User: How does this starting minibinder sit on its target, a carboxypeptidase regulatory-like domain-containing protein from Thalassomonas?

Target: MFGLLFKYTIDLCPEIRGRMTYKGKPITNLEVSRSLTYSDEDEEVDTTITDNDGFFSFPKAQMKSRLPASIFHEPVIRQVLVLNYQDKNYLVWHFTQKQIKPHLAIVNILKQLDVELTNSEIYHDFENIEEPGKLHTAVGICRWENDFKDTQP

Starting binder: QRLKEIKELMFALLDEADDEIEAFQRENPGSKVSAQEIIQQARRMIEKVLALGREQGLSPDDPIVQYFVRKIIKRYAFLYRLTQYKQQ

In silico complex, binder last:
């Protein structure tokens, strides 16, 4: 009875802050799209626009759901940042969060995205702060400060 | 009890699919990805779900089997969607 009425808070994505540049120059008035998908069912899309210095932001995103009470629940949240610039599509960020709460490393990274559009799309492997010895993987053209550099074998 | 075991085995297949998708993406960074290759990988993983269902005495039409087949399909559909952002 009560279990059917209870809703859990799902943290879909932390706040995002970043800067867009092309060949080192800030890109103004550029629309950026964020797509968030929970459990491969409920997609939320929002957009923002870069300012005169190329900065953009997205607020923290959350939702309510009863799915965590299901025995088949899979806490999978897909985070995607994309944009189109001069008729070319760019994957800025993609990460799959496998829990309904944020990962600390992802919270820290997403506050400081450096997005130079001439960067190649690469895979970033970085330490899971909550589970030392385990790695997170994200993909895209964005970069961030050296505290989260790829751990290369 | 038996349902819990079936669930755990099925989620292990979803984890396997995630690992294969990641490996596939790493081998093909920033390049075109064939829809046919994605479909082939999806079909192979669907066959594994169906086979696991049979081993557990479940028909292909069983709601549990169909639930996990759908999860496989959605994972590879998402992979395909990501490849659309890698095209110029």

Reply: Helices 1 and 3 form the interface. Binder F11, I64, Y67 and F68 gather around target F72, while binder K71, K74 and R75 meet target S39, D40, E41 and E74. Binder F78, L82 and Y85 lie across the target's strands, and binder Q25 and R26 rest against target Y123. All structures and effects on binding here are computed, not measured.

User: What does R70L+F78W do to affinity?

Reply: It lowers predicted affinity, so the starting design remains the parent sequence. W78 meets target R78, V80 and H94 just as phenylalanine does, and position 70 has no stable contact either way. Binder K71 loses its hydrogen bond to the target S39 backbone. The larger ring may shift the helix, but either replacement could be responsible.

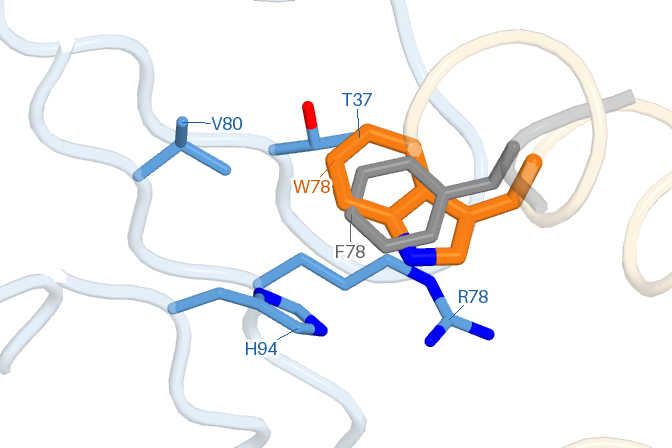
F78W beside target T37, R78, V80 and H94, with the old side chain gray, the new one orange and target residues blue. The close-ups each come from a single predicted structure, whose polar contacts are dashed; only those that persist from model to model count as bonds in the text.

User: After Q25N+R81Q, how well does it bind?

Reply: About as well as before, by prediction, and the parent sequence stays. The shorter N25 still lies against target Y123 but drops the hydrogen bond, and Q81 gives up a salt bridge to target E43. New packing elsewhere, including binder Y85 against target V80, may compensate.

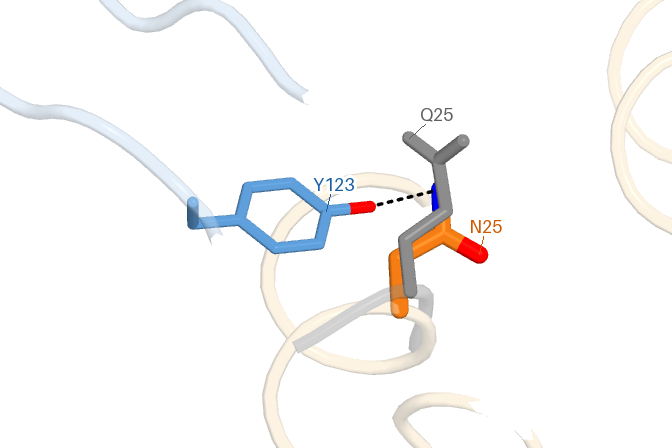
Q25N beside target Y123.

User: Characterise the effect of K4R+D15Q+P29V.

Reply: Favourable: predicted binding improves, and this candidate becomes the parent sequence. In the binder's loop, P29 only grazes target E121, whereas V29 packs against both E121 and Y123. R4 has no lasting contact and Q15 merely brushes target K98, so the branched, nonpolar valine is a plausible contributor, though not an isolated one.

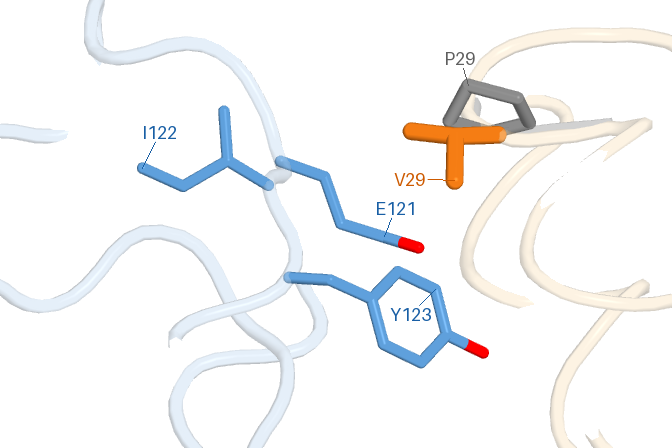
P29V beside target E121, I122 and Y123.

User: Is K71H+Y85N a favourable change?

Reply: No, predicted binding is far weaker, and the candidate is dropped. H71 touches target S39 and D40 but lacks lysine's hydrogen bonds to S39 and salt bridge to E74. N85 makes a backbone hydrogen bond to target N89 but loses the ring's packing on V82, N89 and L91. Losing charge and losing aromatic surface could both matter.

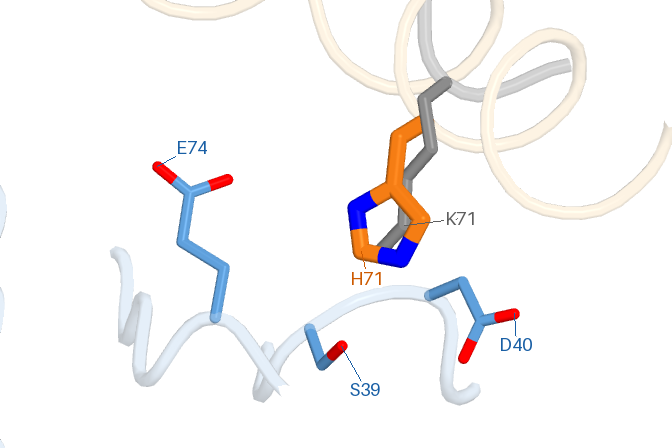
K71H beside target S39, D40 and E74.

User: What does K71E+R81A+L82T do to affinity?

Reply: It sharply lowers predicted affinity and is not kept. The binder cannot be placed reliably, so its new contacts are unknown. In the parent sequence, K71 and R81 pair with target E74 and E43, and L82 lies on target L91 and H94. Putting a negative charge near that acidic surface, removing a positive one and shrinking the leucine may all hurt.

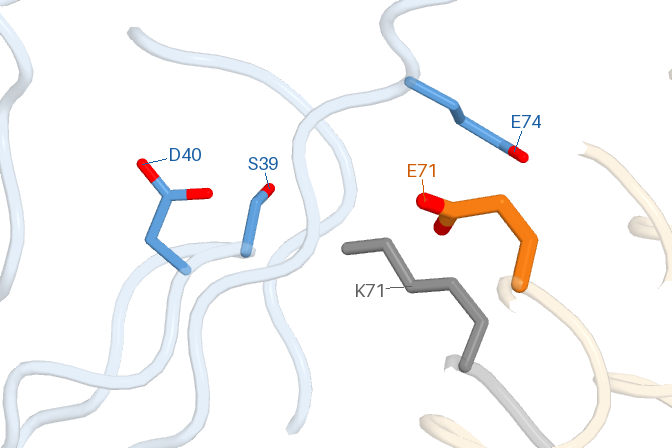
K71E with target S39, D40 and E74.

User: After A35P+Y85F, how well does it bind?

Reply: Better, by prediction, and both replacements carry forward. F85 keeps the packing on target V82 and N89, trades L91 for Y90, and adds a backbone hydrogen bond to N89. Binder Q88 now bonds to target N89 too. Shedding the hydroxyl may let the helix end settle against this strand, although P35, away from the interface in helix 2, could act indirectly.

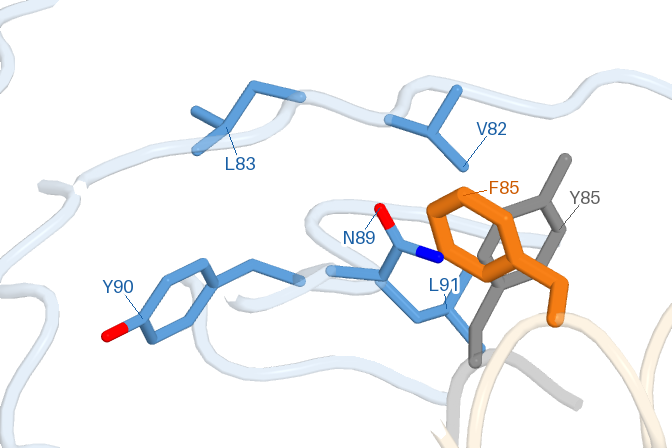
Y85F beside target V82, N89, Y90 and L91.

User: Characterise the effect of F68Y+L79Y.

Reply: Favourable: modelled binding improves, and both join the parent sequence. The local contacts do not explain why, since Y68 still rests on target F72 and position 79 still has no stable partner. Elsewhere, binder F11 and L14 gain packing on target H73 and E74, and binder D18 pairs with target R78, while binder K7 and Y67 lose hydrogen bonds.

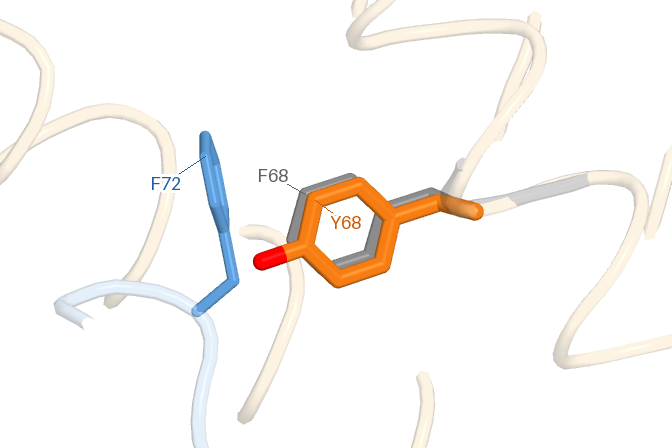
F68Y beside target F72.

User: Is G30P+F85Y a favourable change?

Reply: No, it is predicted to be strongly unfavourable and is discarded. Y85 loses target Y90 and the backbone hydrogen bond to N89, consistent with a preference for phenylalanine. P30 makes no contact but may distort the binder's loop, as nearby Q25 and V29 both lose interactions with target Y123.

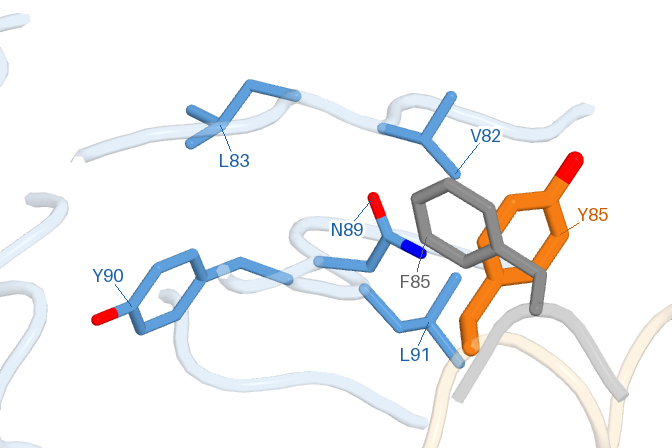
F85Y beside target V82, N89, Y90 and L91.

User: What does R75Y+R81N do to affinity?

Reply: It lowers computed affinity, so the parent sequence stands. Binder R75 forms salt bridges with target D40 and E74, whereas Y75 only skims the surface. N81 loses the bridge to target E43. These neutral side chains probably forfeit more attraction than is gained by easing the repulsion between binder R75 and target R78.

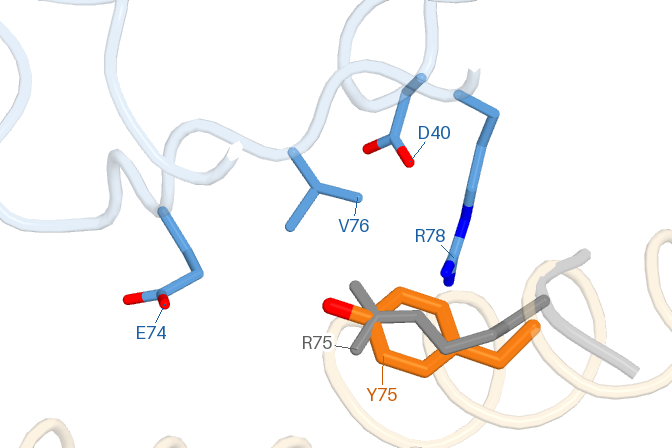
R75Y beside target D40, E74, V76 and R78.

User: After Q25K+F85A, how well does it bind?

Reply: Far less well, by prediction, and neither is kept. K25 stays against target Y123 but moves its hydrogen bond to H94. A85 retains the backbone bond to target N89 while losing the packing on V82, N89 and Y90. A methyl group cannot cover what a ring does, which is the likelier cause.

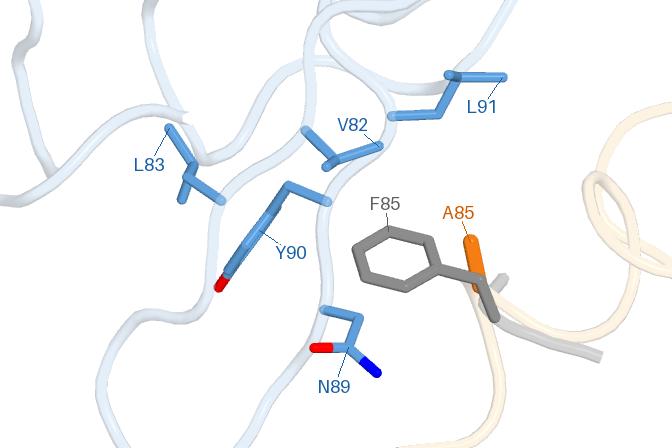
F85A beside target V82, N89, Y90 and L91.

User: Characterise the effect of E22V+L82Y.

Reply: Unfavourable: predicted binding suffers, and the parent sequence stays. V22 removes a negative charge near target D125 but nearly lets go of Y123. Y82 keeps leucine's partners, target L91 and H94, and adds a hydrogen bond to H94. Lost packing or the bulkier ring may outweigh those apparent gains.

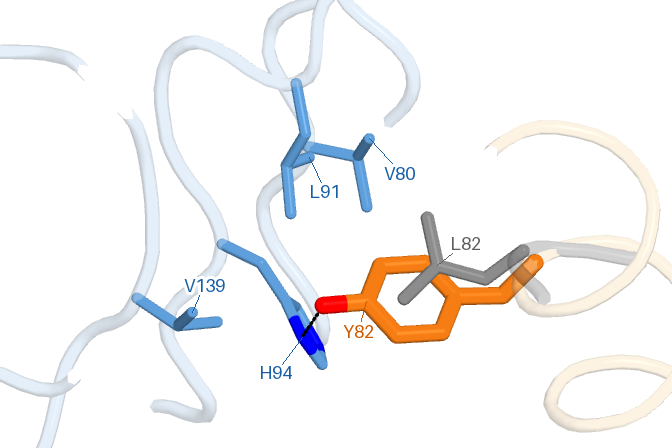
L82Y beside target V80, L91 and H94.

User: Is L82K+K86I a favourable change?

Reply: No, it is expected to weaken binding and is set aside. K82 swaps packing on target H94 for a hydrogen bond, bringing a charge beside the target's nonpolar L91. I86 keeps L91 but loses the packing and salt bridge with target E121. Lysine seems better placed at 86 than at 82.

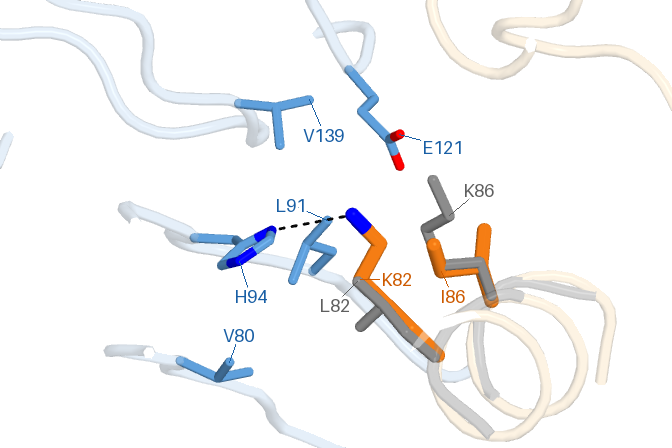
L82K+K86I beside target V80, L91, H94 and E121.

User: What does K7A+E47D do to affinity?

Reply: It raises predicted affinity, making this candidate the parent sequence. K7 only brushes target I71, whereas A7 packs against target F72, perhaps because a small side chain lets helix 1 approach the ring. Position 47 in helix 2 stays out of contact. Binder K71 and Y79 also gain hydrogen bonds to target S39 and H94, respectively. Neither replacement is tested alone.

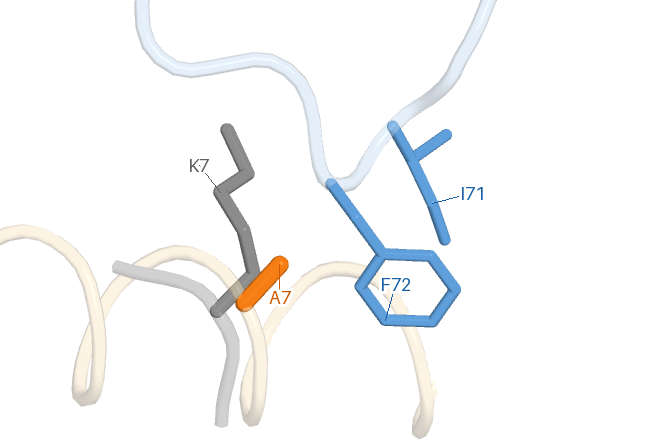
K7A beside target I71 and F72.

User: After L82A+K86H, how well does it bind?

Reply: Much less well in the predictions, so it is dropped. A82 no longer reaches target H94. H86 holds target E121 by a hydrogen bond instead of a salt bridge, and loses L91. Less nonpolar bulk and less charge probably loosen this end of helix 3.

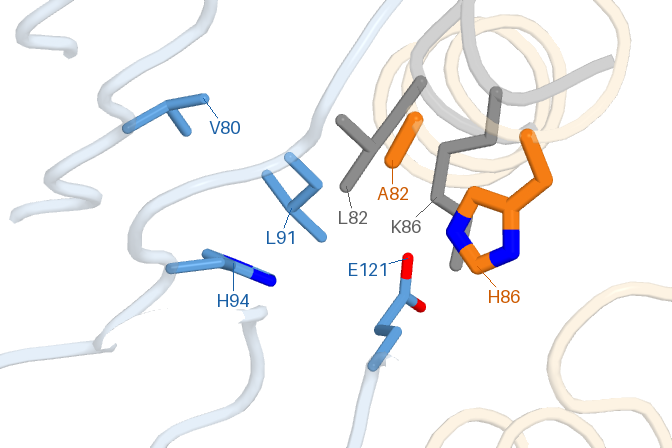
L82A+K86H beside target V80, L91, H94 and E121.

User: Characterise the effect of Q25L+R26N+L82Y.

Reply: Very unfavourable: computed binding falls steeply, and the parent sequence stays. L25 cannot hydrogen-bond to target Y123. The short, neutral N26 still touches that ring but loses the salt bridge to target D125 and hydrogen bond to T137. Y82 adds packing on target L91, so the polar losses look more suspect, though L82Y also appears in an earlier weaker candidate.

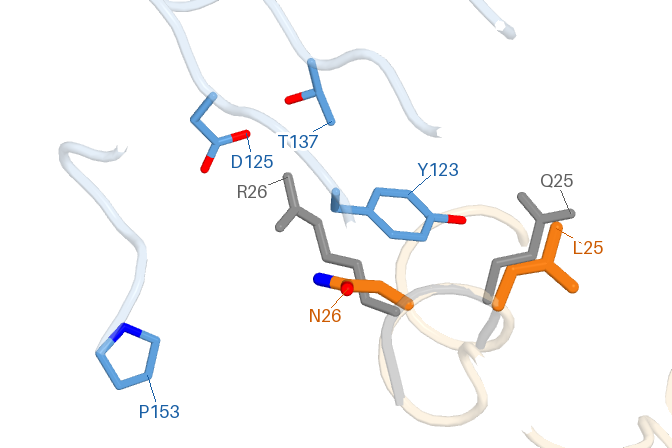
Q25L+R26N beside target Y123, D125 and T137.

User: Is L3A+Y79M a favourable change?

Reply: No, predicted binding declines, and neither is carried forward. In the parent sequence, Y79 now hydrogen-bonds to target R78 and H94 and lies against H94. M79, lacking both ring and hydroxyl, has no stable contact. A3 gains packing on target F72, which L3 only grazes, but that apparently does not compensate.

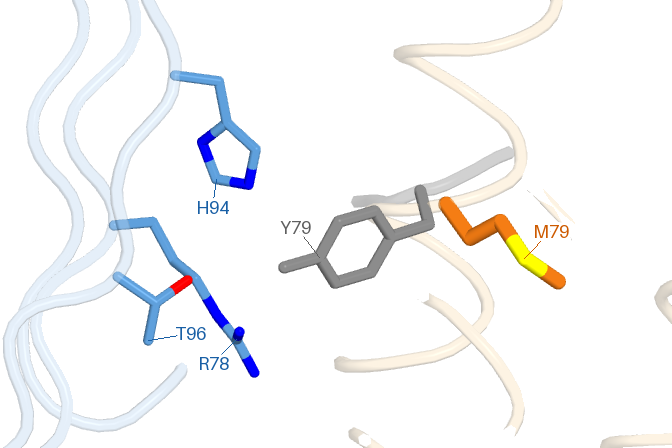
Y79M beside target R78, H94 and T96.

User: Which design is best overall?

Reply: The one carrying K4R+K7A+D15Q+P29V+A35P+E47D+F68Y+L79Y+Y85F. It is predicted to bind far better than the start, with a confidently modelled interface.

Final binder: QRLREIAELMFALLQEADDEIEAFQRENVGSKVSPQEIIQQARRMIDKVLALGREQGLSPDDPIVQYYVRKIIKRYAFYYRLTQFKQQ

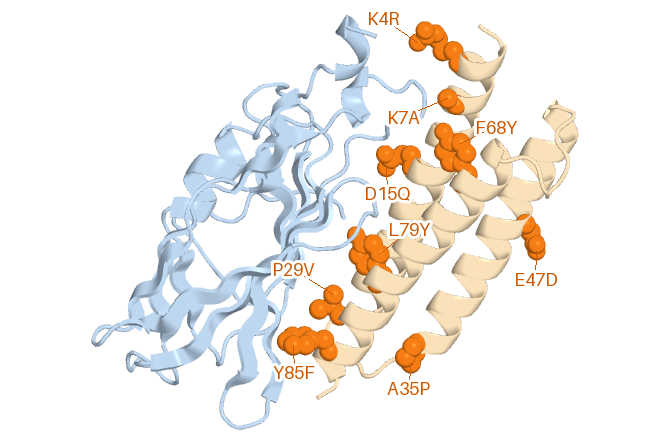
The final complex, with the target pale blue, the binder pale orange and side chains that differ from the start as orange spheres.

User: What does this target want from a binder?

Reply: Because the replacements come in groups, individual preferences are inferences. Across the target's strands, the predictions favour binder F78, Y79, L82 and F85, giving aromatic and nonpolar cover with a hydrogen-bonding hydroxyl at 79. Around target F72, they favour a small A7 alongside F11, I64 and Y68.

They also favour long positive side chains at binder 71 and 75 for target D40 and E74, at 86 for target E121, and at 26 for target D125. Target Y123 suits a hydrogen-bonding Q25 and a nonpolar V29.

They disfavour candidates that remove those positive charges, strip the ring from 79 or 85, or make 82 small, charged or aromatic. Tryptophan at 78 and proline at 30 also warrant caution.